# A helical minibinder against a four-helix bundle copper-binding protein

An isoleucine in a short loop marks this site on a four-helix bundle copper-binding protein from Bacteroidota. The flanking helices contribute more aliphatic side chains, a lysine and an arginine. The binder is a helical miniprotein of 78 residues. All structures and changes in binding described here come from computation, not experiment.

Target sequence: MKNSAMIEACLACFAACEMCATECIKMISADHLRCIALCRDCAEICALCIKLEQRDSEFSHDVMQLCVESCTACAAECEKFAAHHDHCRECAEVCRKCASECQAA

Starting binder: QSQQEIYDNFARMVDDIYDRVQEIRRSGGRDDEDDEEVRQFYQLIKLVIDYMREQGIPMSEDLSRQLRELMRLLEALQ

Co-folded model of the target and the binder:
Amino acid sequence: MKNSAMIEACLACFAACEMCATECIKMISADHLRCIALCRDCAEICALCIKLEQRDSEFSHDVMQLCVESCTACAAECEKFAAHHDHCRECAEVCRKCASECQAA
Amino acid sequence: QSQQEIYDNFARMVDDIYDRVQEIRRSGGRDDEDDEEVRQFYQLIKLVIDYMREQGIPMSEDLSRQLRELMRLLEALQ
């Protein structure tokens, strides 16, 4: 698989961000509003990144750069809650890995 | 966390937000922190309502009526 490390990281990031957003919504707290928004955006961008890379799209590189930005912002926000919420800690770790893989690709 | 817990937590939050919104209205609602708080309440309520609809969690008629009034009050303050 072309860029298999990047693809695997994006798949993991998509799953972790969807789970994290859902868990944060269920907490029913305004403190997590930014985390929810960033996780939902990051998940969508990761999914797009996978699709365009597999299609050899001329836009794949541009979307990978967007993925670096969104994963970095999402990780930073999730890290604010990582000490007390495992879903935020895991999501932040996966987002950091995904940003690294998209940068290296 | 069960659907009943989600419902109970949301209903309690709606009561708390309603009381807070009435306090903001009595004070004239001109503080920048009050404006941000109102925006956050509006966003949070919409997110939880959407989640409950997606999960098929029913709302009582009383809660639905309270929510409609609360959303109108929040919109008026924005």

The target's loop holds I28 and S29, with T22, I25 and K26 on one side and A30, L33, I36 and R40 on the other. The binder presents its first two helices to this surface. Each variant is built on, and compared with, the best design so far, called the reference. All substitutions are in the binder.

## 1. M52L/L73I

M52 in helix 2 and L73 in helix 3 make no steady contact with the target. The variant is superior by the score and becomes the reference. Neither new side chain reaches the target, so contacts do not explain the gain. A change in the binder's internal packing is possible, but cannot be assigned to either substitution.

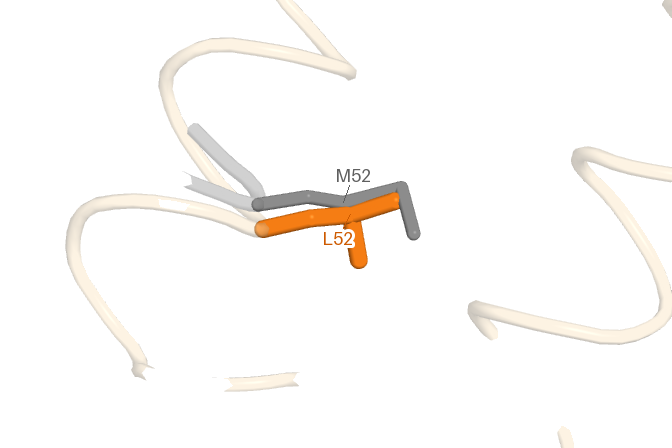
M52L has no target residue near enough to draw; in the close-ups, old side chains are gray, new ones orange and target residues blue. Throughout, dashed lines are the polar contacts of just the one model drawn; the text goes by what most predictions agree on, which may be fewer bonds.

## 2. Q1Y/N9A

Q1, at the binder's N-terminus, grazes target K26, and N9 in helix 1 grazes target I28. The pair is predicted to diminish binding sharply and is dropped. Y1 lies against target K26 and M27, and A9 against I28, but binder F10 loses its hold on I28. The new contacts may come at the cost of shifting helix 1.

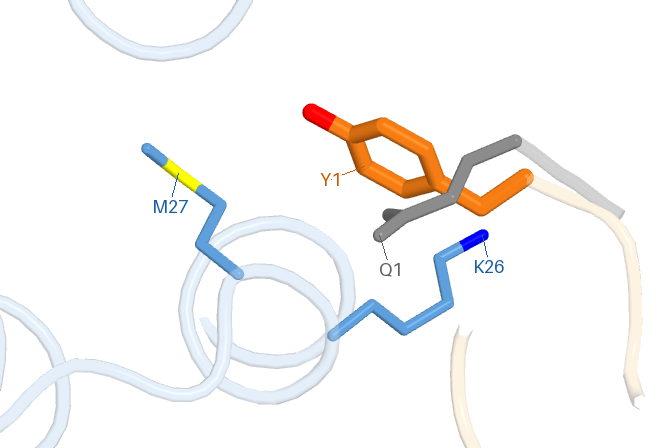
Q1Y with target K26 and M27.

## 3. M13H

M13 in helix 1 rests against target I28. The variant underperforms in silico, and the reference stands. H13 still meets I28, while binder N9 gains a hydrogen bond to the target's K26 backbone and F10 gains contact with K26. A polar ring may suit isoleucine less well than flexible methionine does, at least in this version of the binder.

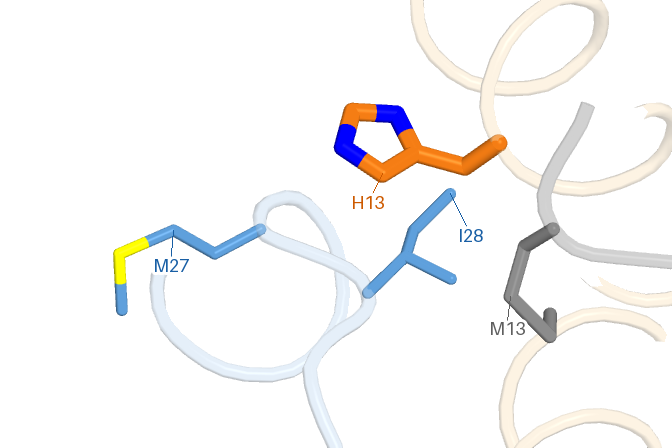
M13H with target M27 and I28.

## 4. S27G/L67I

S27 in helix 1 and L67 in helix 3 both lie outside the interface. The variant scores level with the reference and is not kept. The new residues are also out of contact, and glycine's usual cost to a helix is not evident.

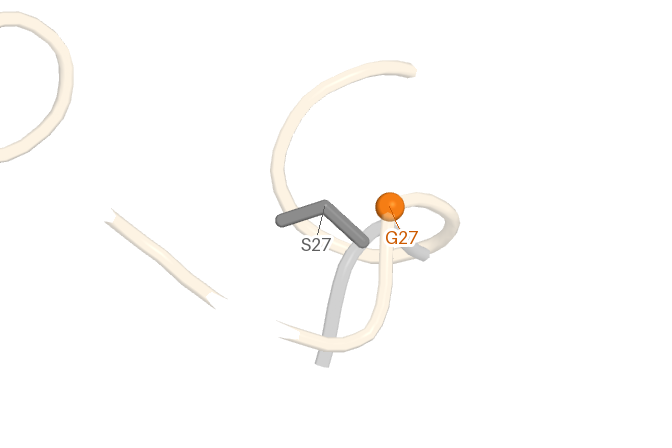
S27G, with no target residue close enough to show.

## 5. N9H/M13H

Both positions face target I28, which N9 brushes and M13 contacts more fully. This variant is expected to be a weaker binder and is set aside. H9 hydrogen-bonds to the target's K26 backbone, H13 stays on I28, and binder F10 gains contact with K26 as I6 loses it. As with M13H alone, an added hydrogen bond does not ensure a better result.

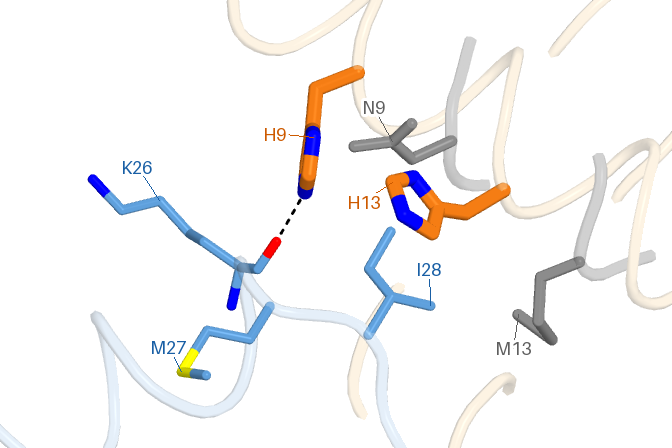
N9H and M13H with target K26, M27 and I28.

## 6. F41A

F41 belongs to helix 2 but has no lasting contact with the target. The variant outperforms the reference in silico and takes its place. A41 makes no contact either, and binder V48 loosens its contact with target I28. Removing a bulky ring may let the helices settle differently, though the contacts offer no clear explanation.

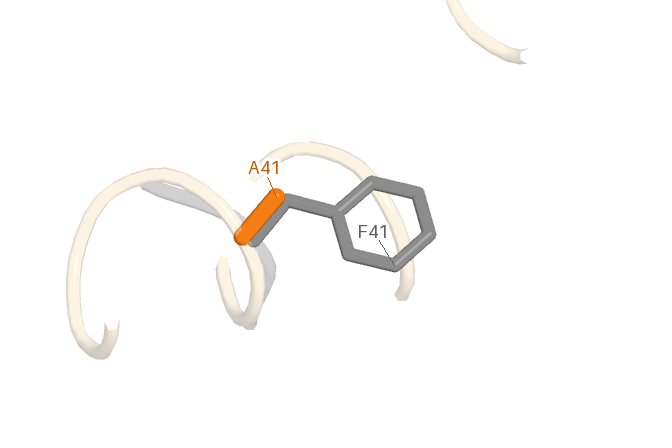
F41A, with no target residue within drawing range.

## 7. F10I/L44V/L47F

F10 now only skims target I28. In helix 2, L44 covers target I28, S29 and L33, and L47 lies against I25 and I36. The variant is far inferior by the score and is discarded. It has no reliably predicted binding position, so new contacts cannot be read. Shortening one leucine while enlarging the other plausibly spoils the hydrophobic fit, although F10I may contribute.

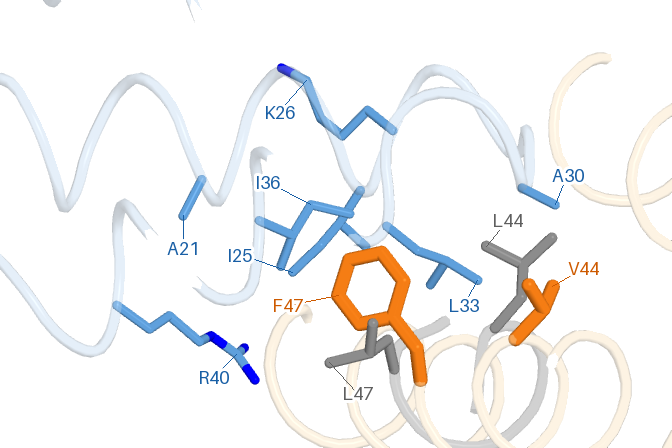
L44V and L47F, laid onto the earlier design's pose, with target A21, I25, K26, A30, L33, I36 and R40.

## 8. Q1S/I6V

Q1 here hydrogen-bonds to the backbone of target K26, and I6 in helix 1 leans on the same lysine. Predicted binding is essentially unchanged, and the reference stays. S1 loses the hydrogen bond, while V6 keeps its contact. The terminal bond appears dispensable, and a smaller branched side chain seems sufficient against the lysine.

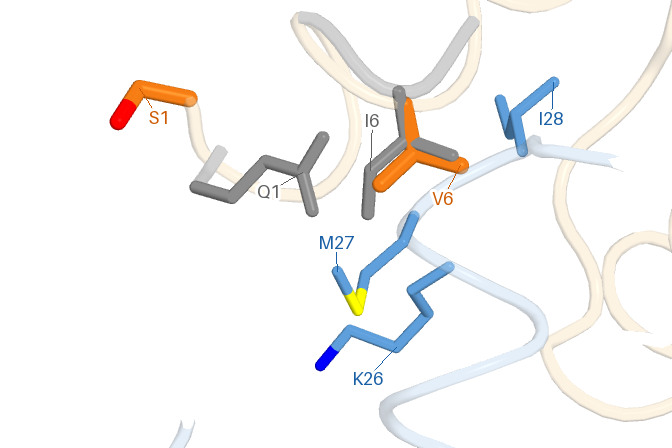
Q1S and I6V with target K26, M27 and I28.

## 9. Q40E/Q43I/R65E

In helix 2, Q40 touches target A30 and L33, and Q43 touches L33; R65 in helix 3 is away from the target. The variant performs comparably in silico and is not adopted. E40 retains both contacts, I43 only grazes L33, and E65 remains out of reach. Glutamate has nearly the shape of glutamine, which may be what matters at position 40.

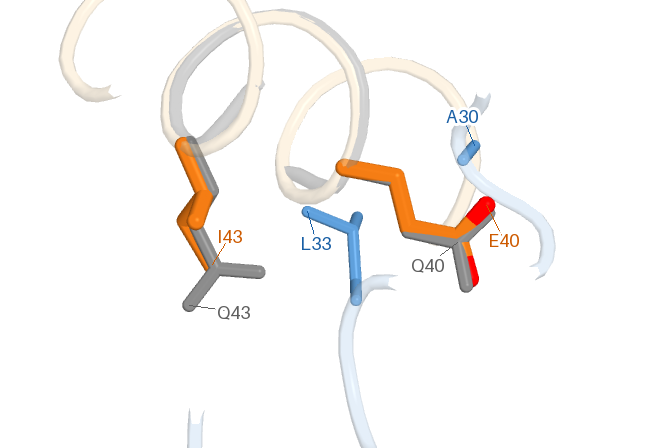
Q40E and Q43I with target A30 and L33.

## 10. Q1S/I6V/G29D

The two substitutions at positions facing target K26 return, joined by one at G29, a loop residue with no target contact. The score hardly moves, so none is carried forward. Again the terminal hydrogen bond disappears and V6 stays against K26. D29 touches nothing on the target, and the loop seems to accept its charge.

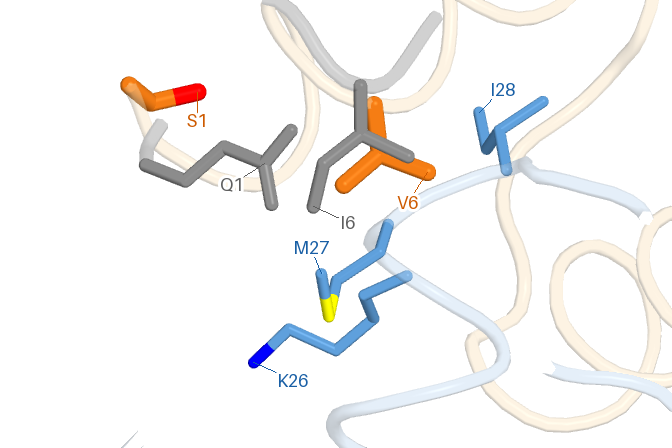
Q1S and I6V beside target K26, M27 and I28.

## 11. I6V/Q40H/Q43H

I6 contacts target K26, while the two glutamines share target L33 and Q40 also reaches A30. The variant scores below the reference and is dropped. All of these contacts persist, but binder L47 loses target I25. Since I6V is tolerated in other variants, the histidines are the likelier cause, perhaps because their rigid rings displace helix 2.

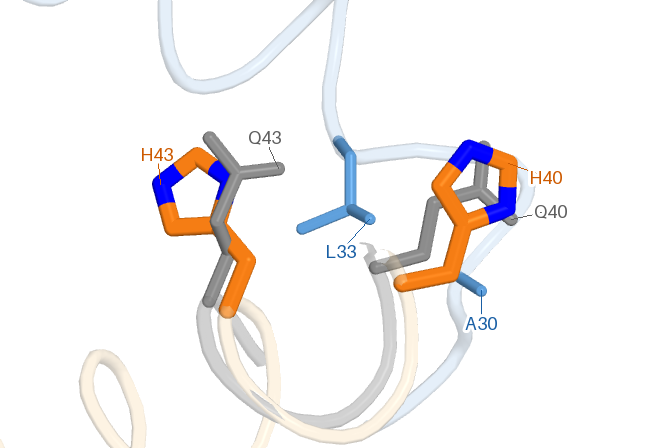
Q40H and Q43H with target A30 and L33.

## 12. Q1N/F10W/Y51F

Q1 bonds to the target's K26 backbone, F10 brushes I28, and Y51 in helix 2 spans target T22, I25 and K26. The variant is expected to be a much weaker binder and is not retained.

N1 loses contact, W10 lies against K26 and hydrogen-bonds to the backbone of I25 and K26, and F51 keeps the tyrosine's partners. Elsewhere, binder N9 gains target M27, L44 gains A30, Q40 loses A30, and L47 trades I25 for I28. This rearrangement suggests that the large indole pushes the binder into a poorer fit, but loss of the tyrosine hydroxyl could also matter.

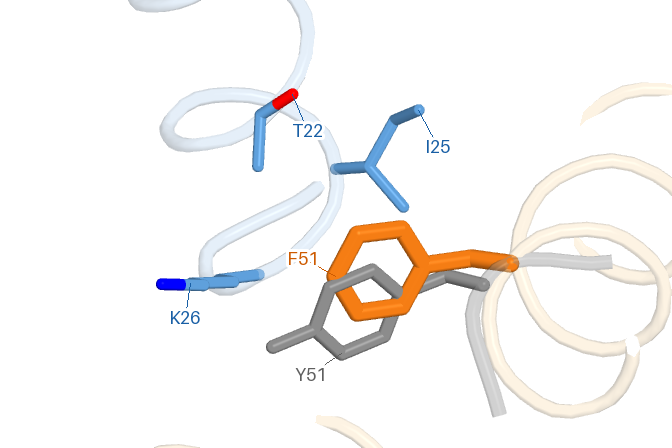
Y51F with target T22, I25 and K26.

## 13. I6E/M13Y/L44W

These nonpolar residues surround the target's loop: I6 meets K26, M13 meets I28, and L44 meets I28, S29 and L33. The variant falls far below the reference by the score and is discarded. The model cannot place it on the target with confidence. Two larger aromatic residues may crowd I28, and glutamate removes a hydrophobic partner from K26, but these effects cannot be separated.

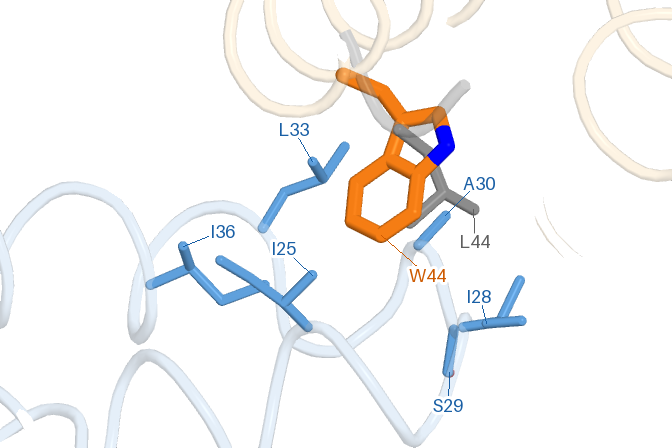
L44W with target I25, I28, S29, A30, L33 and I36.

## 14. I6V/Q40E/Q43E

I6 lies on target K26, Q40 on A30 and L33, and Q43 on L33. The variant is predicted to bind about as well as the reference, which is kept. V6 holds K26, E40 retains only L33, and E43 barely reaches it. Tolerance of two carboxylates suggests that this edge of the interface remains exposed to water.

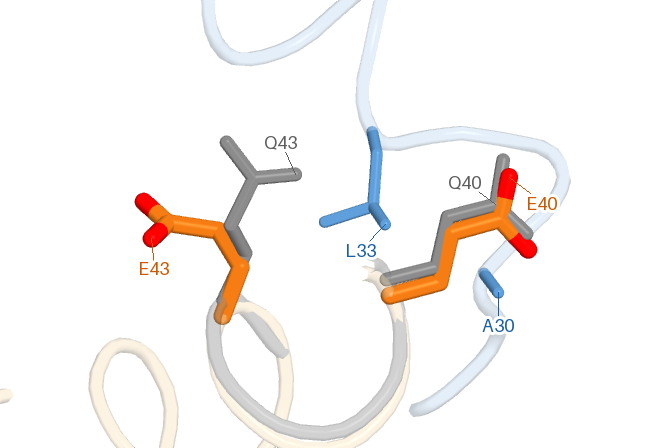
Q40E and Q43E with target A30 and L33.

## 15. Q40E/Q43I

The glutamines beside target L33 are replaced as in variant 9, this time leaving R65 alone. The result is neither superior nor inferior by the score, and the reference stands. E40 touches L33 but not A30, and I43 makes only glancing contact. Isoleucine probably buries too little surface here for its hydrophobicity to help.

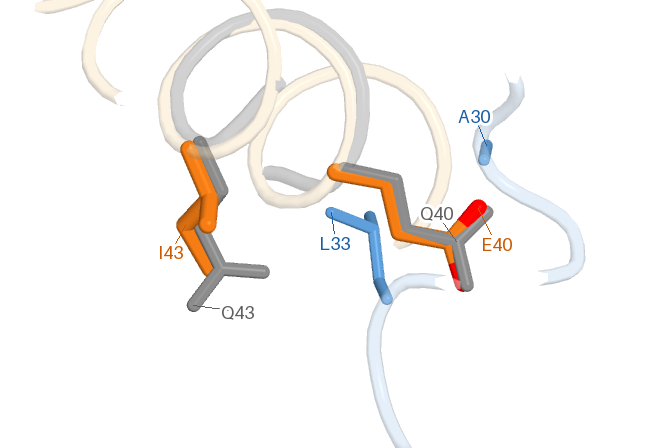
Q40E and Q43I beside target A30 and L33.

## 16. I6V/M13H/D19P

All three positions are in helix 1: I6 contacts target K26, M13 contacts I28, and D19 has no target partner. The combination is predicted to boost binding and becomes the reference. V6 and H13 keep the same partners, and P19 has none, so contacts do not account for the gain.

M13H was unfavorable earlier, before F41A was present, and I6V has brought no evident benefit. Proline lacks a backbone NH and often bends a helix, so it might change how H13 is presented. No variant tests D19P alone, however, and the credit belongs to the set.

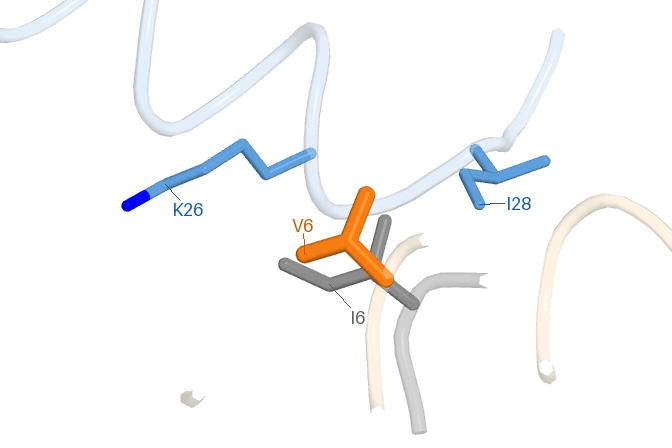
I6V with target K26 and I28.

## 17. L44I/L47W/V48T

L44 covers target I28, S29 and L33, L47 meets I25 and I36, and V48 lightly touches I25 and I28. The variant underperforms by a wide margin in silico and is dropped. Yet I44 adds target A30, W47 adds L33, A37 and R40, and T48 sits against I28, while binder F10 loses I28. The tryptophan may wedge helix 1 away from the loop, and two β-branched residues may fit helix 2 poorly. Wider contact need not mean a closer fit.

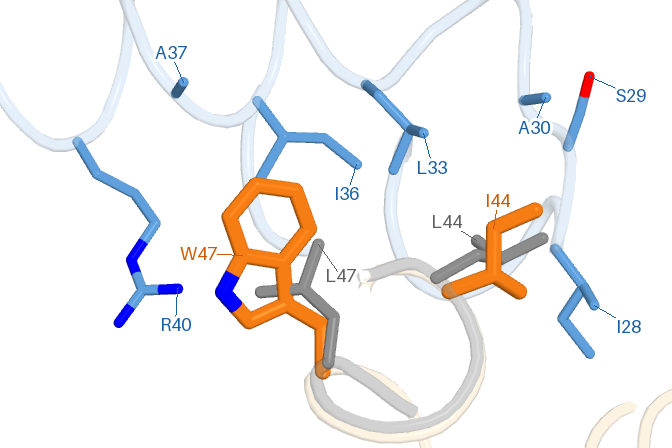
L44I and L47W with target I28, S29, A30, L33, I36, A37 and R40.

## 18. L47R

L47 bridges target I25 and I36. This single substitution is predicted to diminish binding greatly, and leucine stays. R47 keeps I25, loses I36 and brings its positive charge close to target R40. Lost hydrophobic contact and charge repulsion probably both contribute.

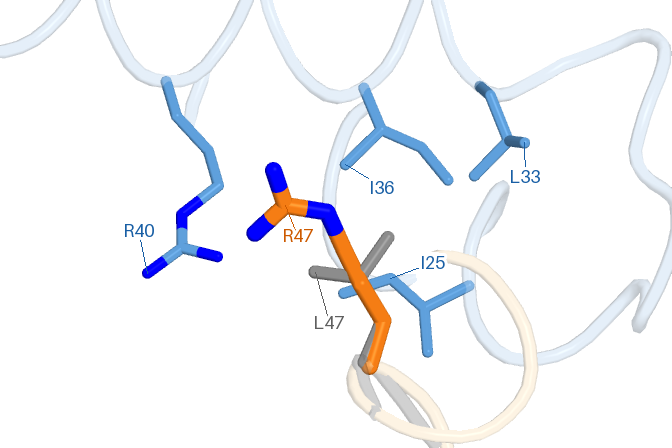
L47R with target I25, L33, I36 and R40.

## 19. R12Q/D34E

Neither R12 in helix 1 nor D34 in helix 2 has a steady target partner. The variant scores on a par with the reference and is not kept. Both replacements remain polar and outside the interface, consistent with the lack of effect.

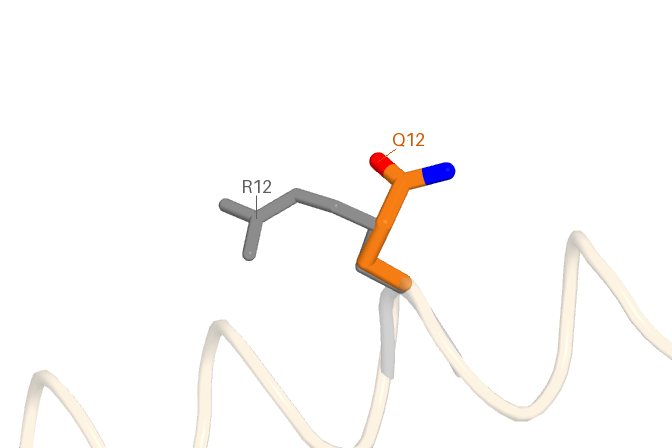
R12Q, with no target residue near enough to appear.

## The resulting design

The best design is variant 16, which carries I6V/M13H/D19P/F41A/M52L/L73I. It scores far above the starting binder, and its interface is predicted with confidence.

Final binder: QSQQEVYDNFARHVDDIYPRVQEIRRSGGRDDEDDEEVRQAYQLIKLVIDYLREQGIPMSEDLSRQLRELMRILEALQ

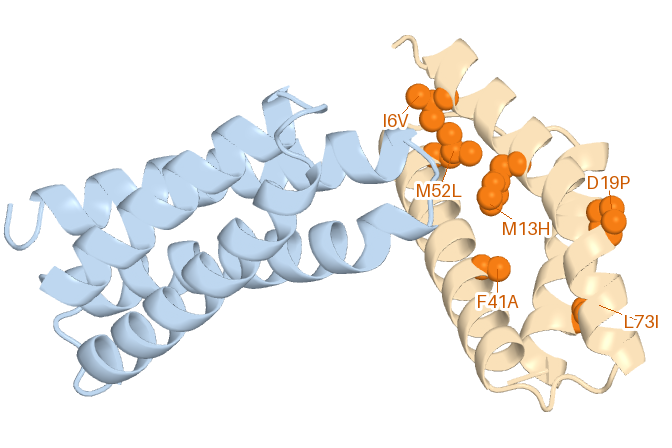
The final complex, with the target pale blue, the binder pale orange and side chains that differ from the start as orange spheres.

## What the target asks of a binder

The predictions favor medium-sized aliphatic side chains at the center of helix 2: L44 against target I28, S29 and L33, and L47 across I25 and I36. Every variant that replaces either leucine fares much worse, though only L47R isolates one position. Positive charge near target R40 is best avoided, as are bulky aromatic replacements for these leucines.

Around this center, the favored design places aromatic Y51 over target T22, I25 and K26, valine or isoleucine at position 6 against K26, and F10 beside I28. Position 13 also meets I28, with histidine favored only in combination with other substitutions. The edge at target L33 accepts glutamine or glutamate at binder positions 40 and 43, and isoleucine at 43, but paired histidines are disfavored.

Added hydrogen bonds to the target's K26 backbone bring no predicted advantage in these variants. Every improvement includes a substitution outside the interface, which suggests preserving the hydrophobic contacts while adjusting the helices that support them.